Scientist: How does a small helical protein hold on to a surface where aromatic and aliphatic side chains lie among lysines and glutamates? Covering the oily parts is favorable, but burying a charge without a partner is costly. The target is TPR repeat-containing protein 08 from Rickettsieae, and the design is a 64-residue minibinder.

The target sequence is: MNDLGQYKEAMENFNIAIKYRSDNPEAYYNRGTVLMKLGYIQEAIENYDIAIKYKPNFAENYLEKGISLVSLGQYSKAKENFNLAIKYMPNLIEEYKLTIKKLTEFENFTIAKDYEQKLQILKKYS

The starting binder is: MTRRERLERRVQSLGNQLRSMKAILFSDDDDDDEDDERRESRRQIFQAAYANVQADYLAAKAQL

Computed backbone of the complex, before any changes:
């Protein structure tokens, strides 16, 4: 709960973006990722669902929702969302591998490891 | 190393990471075999990664 204060500015930026454009799927997606960092898993899913409403082919939303559902132990629903992520971005696994490589080249090891873990979850439950 | 010194190093590291990622986001990565849809997918994934690092950076700065 104290972590909310740490992400306050990031949350404010996304809330402002939504205020200016209430159909901004990227802002809802980004707010969802911060909520996941804070452990507000169900609230993150709600934000991913809003982002999906405004951009139904946004593969990253389905990937993140699937990961959130794994955290809740809802593996069947997670698999459905991972399949939708791959449907909307068939090269998703290869694009993630490329992104991990670039992050590693820039010595961004913490985020690269995070993306490697997401890739492993996708492979395991898809 | 003190807690504050670890935090200052983290803020500096995250700042450096944001600058490096910004360079990638605005690079002209011409792959003649790449269509517009795949290019947009790659941009989307990397923009999400940038926002993730930015959130951590702002959170770390708020603790200083």
């Amino acid at each position: 709960m104290n972590d909310l204060g740490q992400y306050k500015e990031a949350m404010e930026n996304f809330n402002i973006a939504i205020k200016y454009r209430s159909d901004n799927p990227e802002a809802y997606y980004n707010r969802g990722t911060v909520l996941m960092k804070l452990g507000y898993i169900q609230e993150a899913i709600e934000n991913y669902d809003i982002a999906i409403k405004y951009k139904p082919n946004f593969a990253e939303n389905y990937l993140e929702k699937g990961i959130s559902l794994v955290s809740l132990g809802q593996y069947s629903k997670a698999k459905e969302n991972f399949n939708l992520a791959i449907k909307y971005m068939p090269n998703l696994i290869e694009e993630y591998k490329l992104t991990i490589k670039k992050l590693t080249e820039f010595e961004n090891f913490t985020i690269a490891k995070d993306y490697e873990q997401k890739l492993q979850i996708l492979k395991k439950y898809s | 190393m003190t807690r504050r010194e670890r935090l200052e190093r983290r803020v500096q590291s995250l700042g450096n990471q944001l600058r490096s990622m910004k360079a990638i986001l605005f690079s002209d990565d011409d792959d003649d075999d790449e269509d517009d849809e795949r290019r947009e997918s790659r941009r989307q994934i990397f923009q999400a990664a940038y926002a993730n690092v930015q959130a951590d950076y702002l959170a770390a700065k708020a603790q200083l």

Colleague: All the structures and outcomes here are computed, and none is measured. The binder's second helix makes most of the contacts, while its first helix meets the target around F106 and N108. Each variant is ranked for predicted binding against the parent, meaning the best design so far.

Scientist: Take N52D, in the second helix. The binder's N52 hydrogen-bonds to target K37 and rests against I111. What does a negative charge do there?

Colleague: The variant ranks far higher and becomes the parent. D52 still touches target I111, and now lies against Y115 and hydrogen-bonds to it. Aspartate is about the size of asparagine but a stronger acceptor, which probably suits the tyrosine hydroxyl. The target's nearby lysines may also favor the charge.

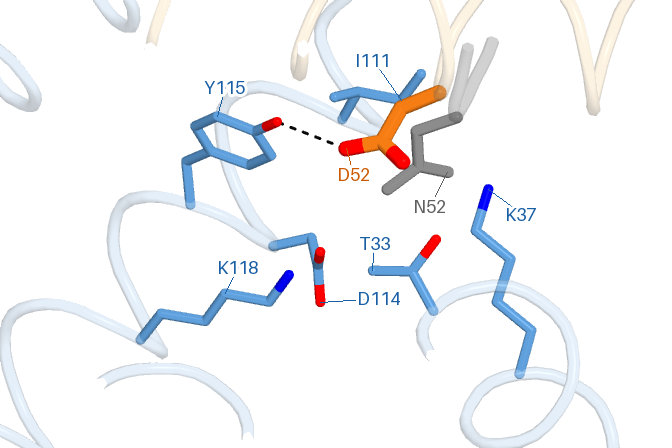
N52D is shown with the old side chain in gray, the new one in orange, and target residues including K37, I111 and Y115 in blue. These views use one predicted model apiece and draw its polar contacts as dashes; the text goes by what most predictions agree on, which may be fewer bonds.

Scientist: What about R3S+L58I? R3, in the first helix, grazes target M1, and L58, in the second, sits against target E9 and A10.

Colleague: It ranks lower. S3 has no lasting contact, I58 keeps only target E9, and binder Q63 stops packing against target Q6. Isoleucine branches closer to the backbone and may fit this spot less well, though either replacement could be responsible.

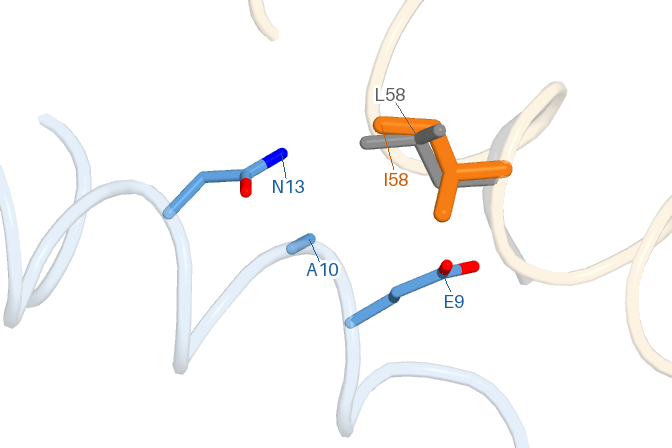
L58I is shown beside target E9, A10 and N13.

Scientist: D52Y+A55S changes the aspartate that meets target I111 and Y115, along with an alanine that touches target Y7. How does it fare?

Colleague: This pair ranks far lower, and the binder shifts. Y52 reaches target Y7, K37 and I111 and hydrogen-bonds to D114, while S55 meets target A10. Binder I45 and F46 gain contacts, but Q17 loses its hydrogen bond to target N108. The bulky ring may push the helix into a poorer position, although the serine could contribute.

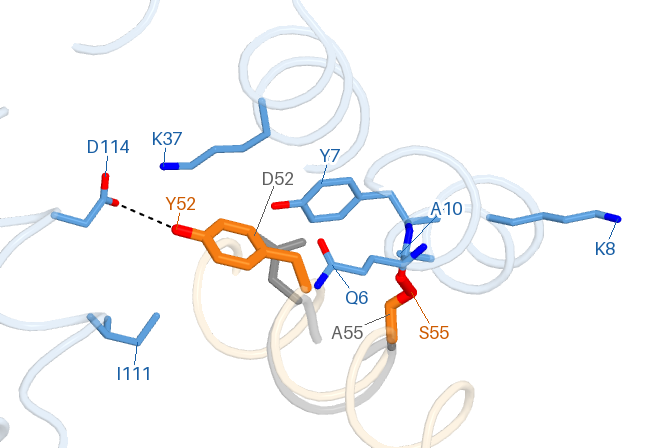
D52Y+A55S is shown near target Y7, A10, K37, I111 and D114, with the old binder laid onto the new pose.

Scientist: And R38Q+Q47R? Both are in the second helix, where R38 only brushes target N91 and E95, and Q47 has no regular partner.

Colleague: The ranking is about level, so the parent stays. Neither new residue holds a contact, which may explain the tolerance. Elsewhere, binder I45 and A48 gain contacts with target Y115 while others drop away, including the salt bridge from binder R42 to target E95.

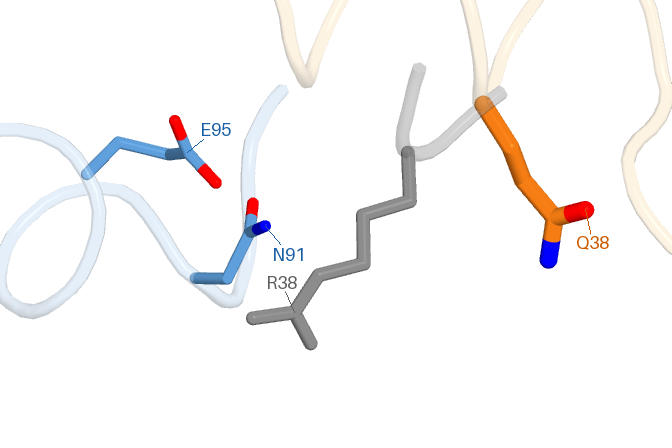
R38Q is shown with target N91 and E95.

Scientist: Binder A49, midway along that helix, lies against target Y115 and hydrogen-bonds to it through the backbone. What happens with A49M?

Colleague: It ranks far lower, and the binder can no longer be placed reliably on the target. There are no new contacts to interpret, but methionine may need more room than the parent's arrangement offers.

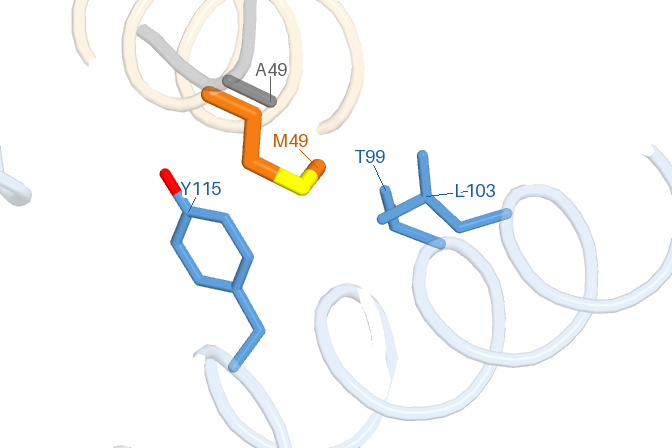
A49M is shown near target T99, L103 and Y115.

Scientist: Consider Q17L+R38K. Q17, in the first helix, touches target F106 and N108 and hydrogen-bonds to the latter. R38 has its faint contact with target N91 and E95.

Colleague: That variant ranks far lower, with no dependable binding arrangement. Leucine cannot make the glutamine's hydrogen bond, and position 38 has already tolerated a change, so Q17L is the likelier cause, though it isn't tested alone.

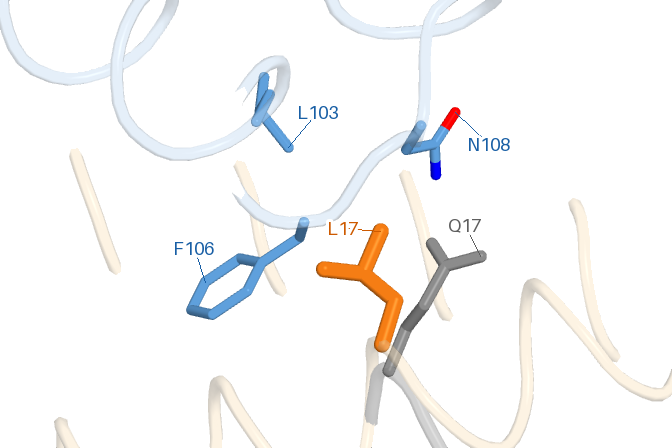
Q17L is shown with target L103, F106 and N108.

Scientist: Q17K+R42E replaces the same glutamine, plus a second-helix arginine that lies against target E95 and forms a salt bridge with it. Where does that rank?

Colleague: Far lower, and the binder's position is uncertain. A glutamate at 42 would face the target's E95, so repulsion is plausible, but the loss of the glutamine may matter too.

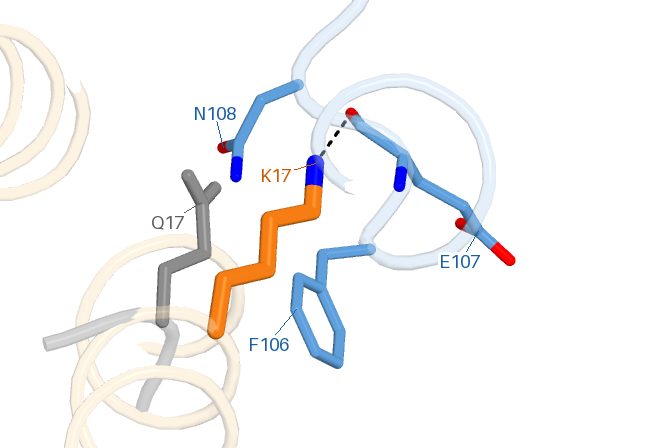
Q17K is shown beside target F106, E107 and N108.

Scientist: What does R42Q do alone, making that partner of target E95 neutral?

Colleague: It ranks lower. Q42 hardly reaches E95. Farther along, binder D52 stops packing against target Y115, and binder D56 loses its hydrogen bond to target Y7 and its salt bridge to K37. Since R38Q+Q47R loses the R42 salt bridge without a penalty, this wider loosening may be the better explanation.

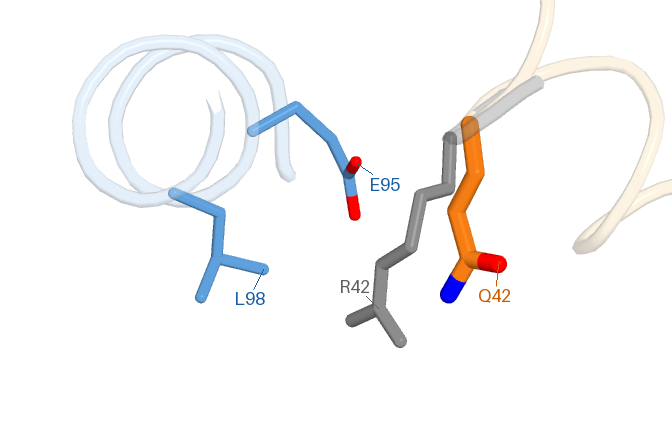
R42Q is shown with target E95 and L98.

Scientist: R42N+Q44I changes that arginine together with binder Q44, which rests on target M89. What follows?

Colleague: The variant ranks far lower. N42 only skims target E95, and I44 scarcely meets target E60. Binder A49 gains target L103, but binder D52, A55 and D56 each lose an interaction with a target tyrosine. The disturbance again seems to travel along the helix, though the two replacements can't be separated.

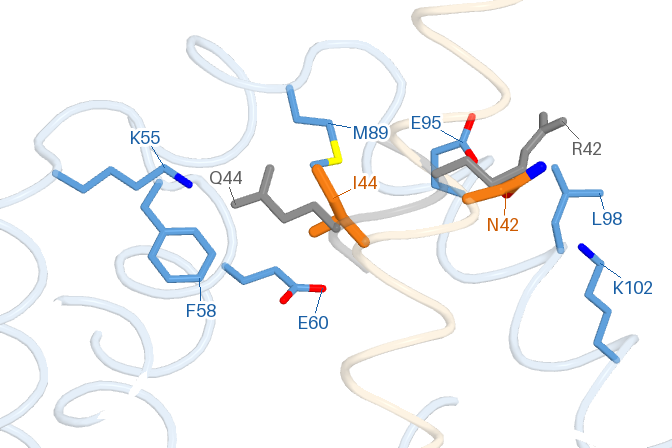
R42N+Q44I is shown among target residues including F58, E60, M89 and E95.

Scientist: How about S41Q+A49W? In the second helix, S41 touches target M89, and A49 sits against target Y115.

Colleague: It ranks far lower, and no trustworthy complex emerges. Crowding by tryptophan would fit the result for methionine in this parent, but S41Q may share the blame.

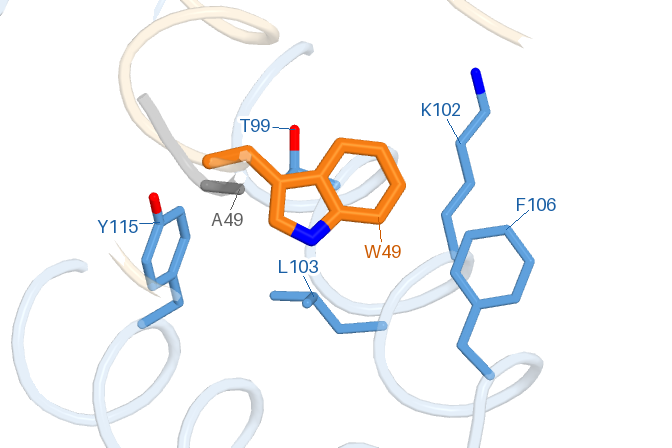
A49W is shown near target T99, K102, L103, F106 and Y115.

Scientist: One helical turn from A49, binder V53 contacts target I111. What is the effect of V53Y?

Colleague: The design ranks far lower and has no well-defined placement. A compact valine suits contact with an isoleucine, and the long, rigid tyrosine probably doesn't fit the same space.

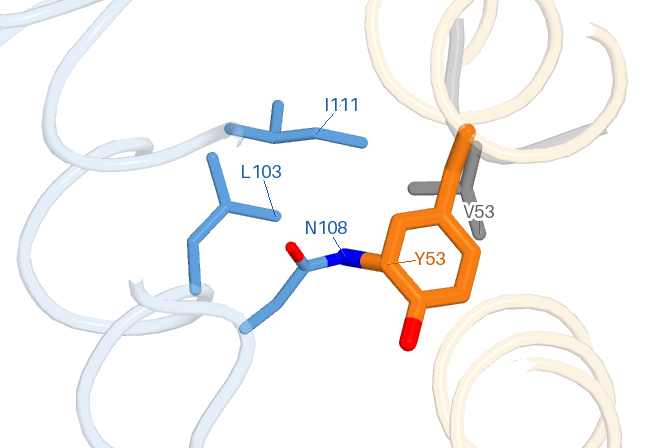
V53Y is shown with target L103, N108 and I111.

Scientist: In the first helix, S20 lies against target F106. What about S20W?

Colleague: This one ranks far lower, leaving the binding geometry unresolved. Aromatic rings can stack, but only at the right spacing. If serine already reaches F106, there may be too little room for tryptophan.

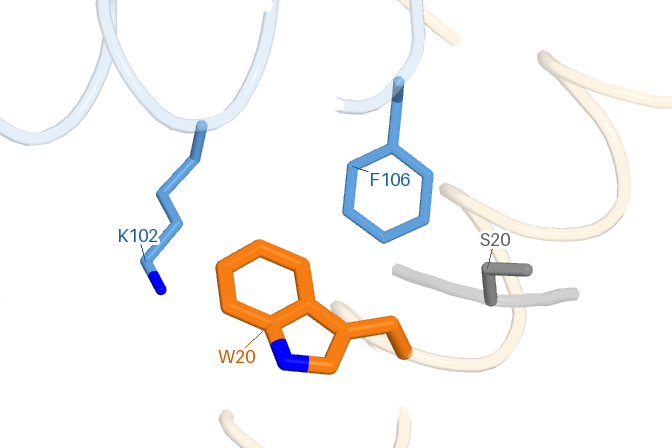
S20W is shown beside target K102 and F106.

Scientist: A49M+A59I replaces two alanines in the second helix. A49 meets target Y115, and the binder's A59 touches target Q6 and Y7. How does the pair rank?

Colleague: It ranks higher and becomes the parent, with D52 retained. The binder shifts, and M49 nestles against target L103, I111 and Y115, keeping the backbone hydrogen bond. I59 meets target Y7, V34, K37 and L38. Binder A48 and A51 gain target E60 and Y29 respectively, and D52 forms a salt bridge with target K37. In the first helix, Q17 gives up its hold on target N108, and S20 leaves target F106.

A49M alone ranks far lower from the same parent, so adding A59I changes its fate. Perhaps the isoleucine favors a position in which both larger side chains find hydrophobic partners. How A59I would fare alone is unknown.

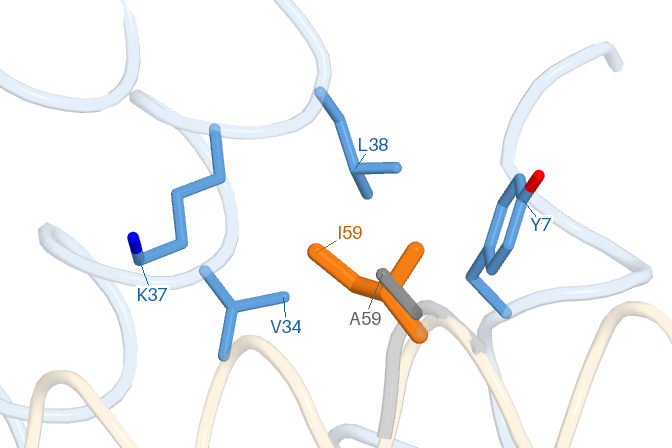
A59I is shown with target Y7, V34, K37 and L38, with the old binder laid onto the new pose.

Scientist: What does M21I+D52S do? In this parent, M21 in the first helix has no stable contact. D52 forms salt bridges with target K37 and K118, but also sits near the target's negatively charged D114.

Colleague: The variant ranks higher, and both replacements carry forward. I21 likewise has no stable contact, while S52 hydrogen-bonds to target K37. Binder D56 is no longer close to target D114, and I59 loses its contact with K37. Serine may keep a polar link while easing repulsion, although M21I could contribute indirectly. Aspartate's earlier advantage comes before the shift, in different surroundings.

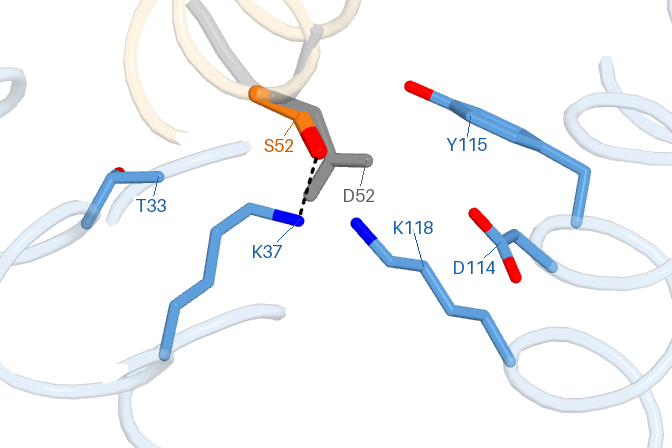
D52S is shown near target T33, K37, D114, Y115 and K118.

Scientist: Take M49F+I59M. M49 lies against target L103, I111 and Y115, and I59 against target Y7, V34 and L38.

Colleague: Together they rank far lower. F49 keeps target L103 and Y115 and adds Y96 and T99, but loses I111. M59 touches target K37 and L38, leaving Y7 and V34. Both positions remain hydrophobic, so shape probably matters at one or both.

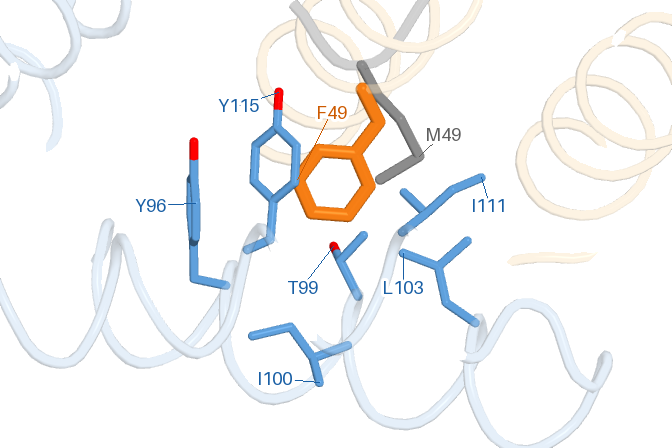
M49F is shown among target residues including Y96, T99, L103, I111 and Y115.

Scientist: And Q12R+R38G? Q12, in the first helix, has no consistent partner, while R38 now forms a salt bridge with target E95.

Colleague: The rank is essentially unchanged, and the parent is kept. R12 finds no partner either, and G38 only grazes target N91 and E95. The salt bridge appears dispensable, perhaps because water competes for charges at the edge of an interface.

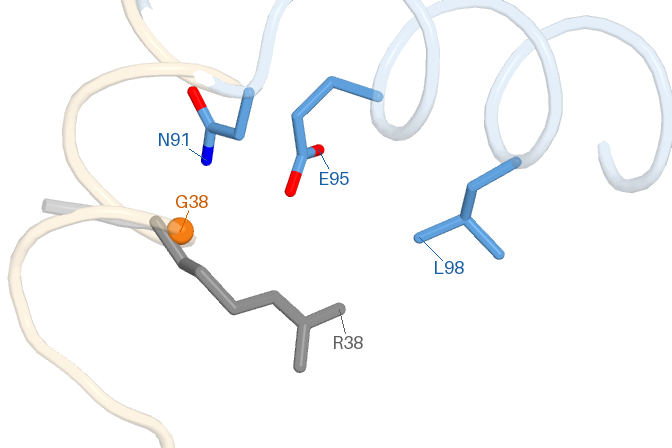
R38G is shown with target N91, E95 and L98.

Scientist: What about Q17M+D56Y? Q17 now just brushes target N108 and I111. D56, in the second helix, lies against target K37 and pairs with its charge.

Colleague: It ranks far lower, without a reliable placement. Trading the salt bridge for a bulky ring seems the likelier cause, given how little Q17 touches. Still, every variant that replaces Q17 ranks far lower, always with a second replacement, so the cause stays open.

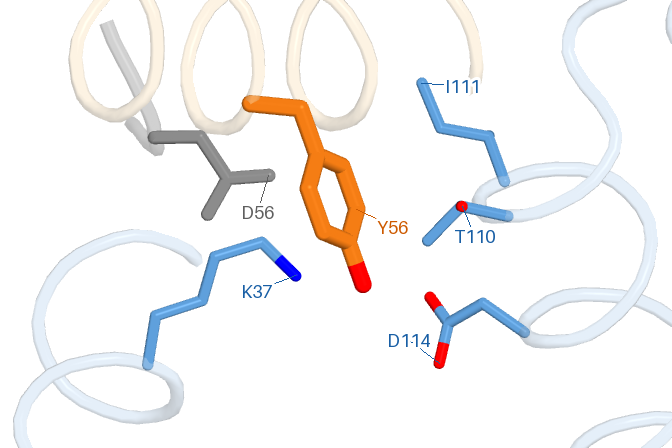
D56Y is shown beside target K37, T110, I111 and D114.

Scientist: Which design comes out best overall?

Colleague: The one carrying M21I+A49M+N52S+A59I relative to the start. It ranks far higher than the starting binder, and its interface is predicted with confidence.

Its sequence is: MTRRERLERRVQSLGNQLRSIKAILFSDDDDDDEDDERRESRRQIFQAMYASVQADYLIAKAQL

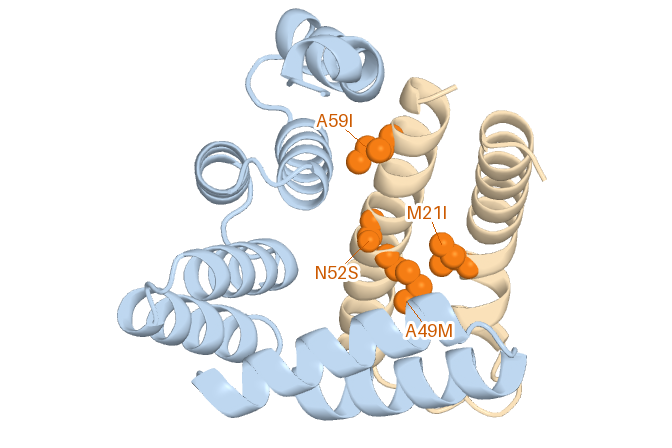
The whole final complex is shown with the target in pale blue, the binder in pale orange, and the side chains that differ from the start as orange spheres.

Scientist: So what does this target want from a binder?

Colleague: The predictions favor a long helix with well-fitted hydrophobic side chains. Binder I45 meets target M89 and Y96, M49 meets target L103, I111 and Y115, and I59 meets target Y7, V34 and L38, with M49 and I59 favored as a pair. A compact V53 covers target I111, and L58 covers target A10 and F14. From the first helix, I24 adds contact with target L103 and F106.

Among the polar positions, the best design offers target K37 a small, neutral hydrogen-bond partner at 52 and an aspartate at 56, without bringing negative charge close to target D114. Binder position 38 appears tolerant. Keeping Q17 and R42 is the safer choice, although the final contacts don't explain why, and R42 ends up near the like charge of target K102.

The predictions disfavor large aromatics at binder positions 20 and 53, and probably at 49, 52 and 56, where the evidence comes from paired replacements. They favor added bulk only where the helix seems able to settle around it, so a replacement is best judged together with the rest of that face.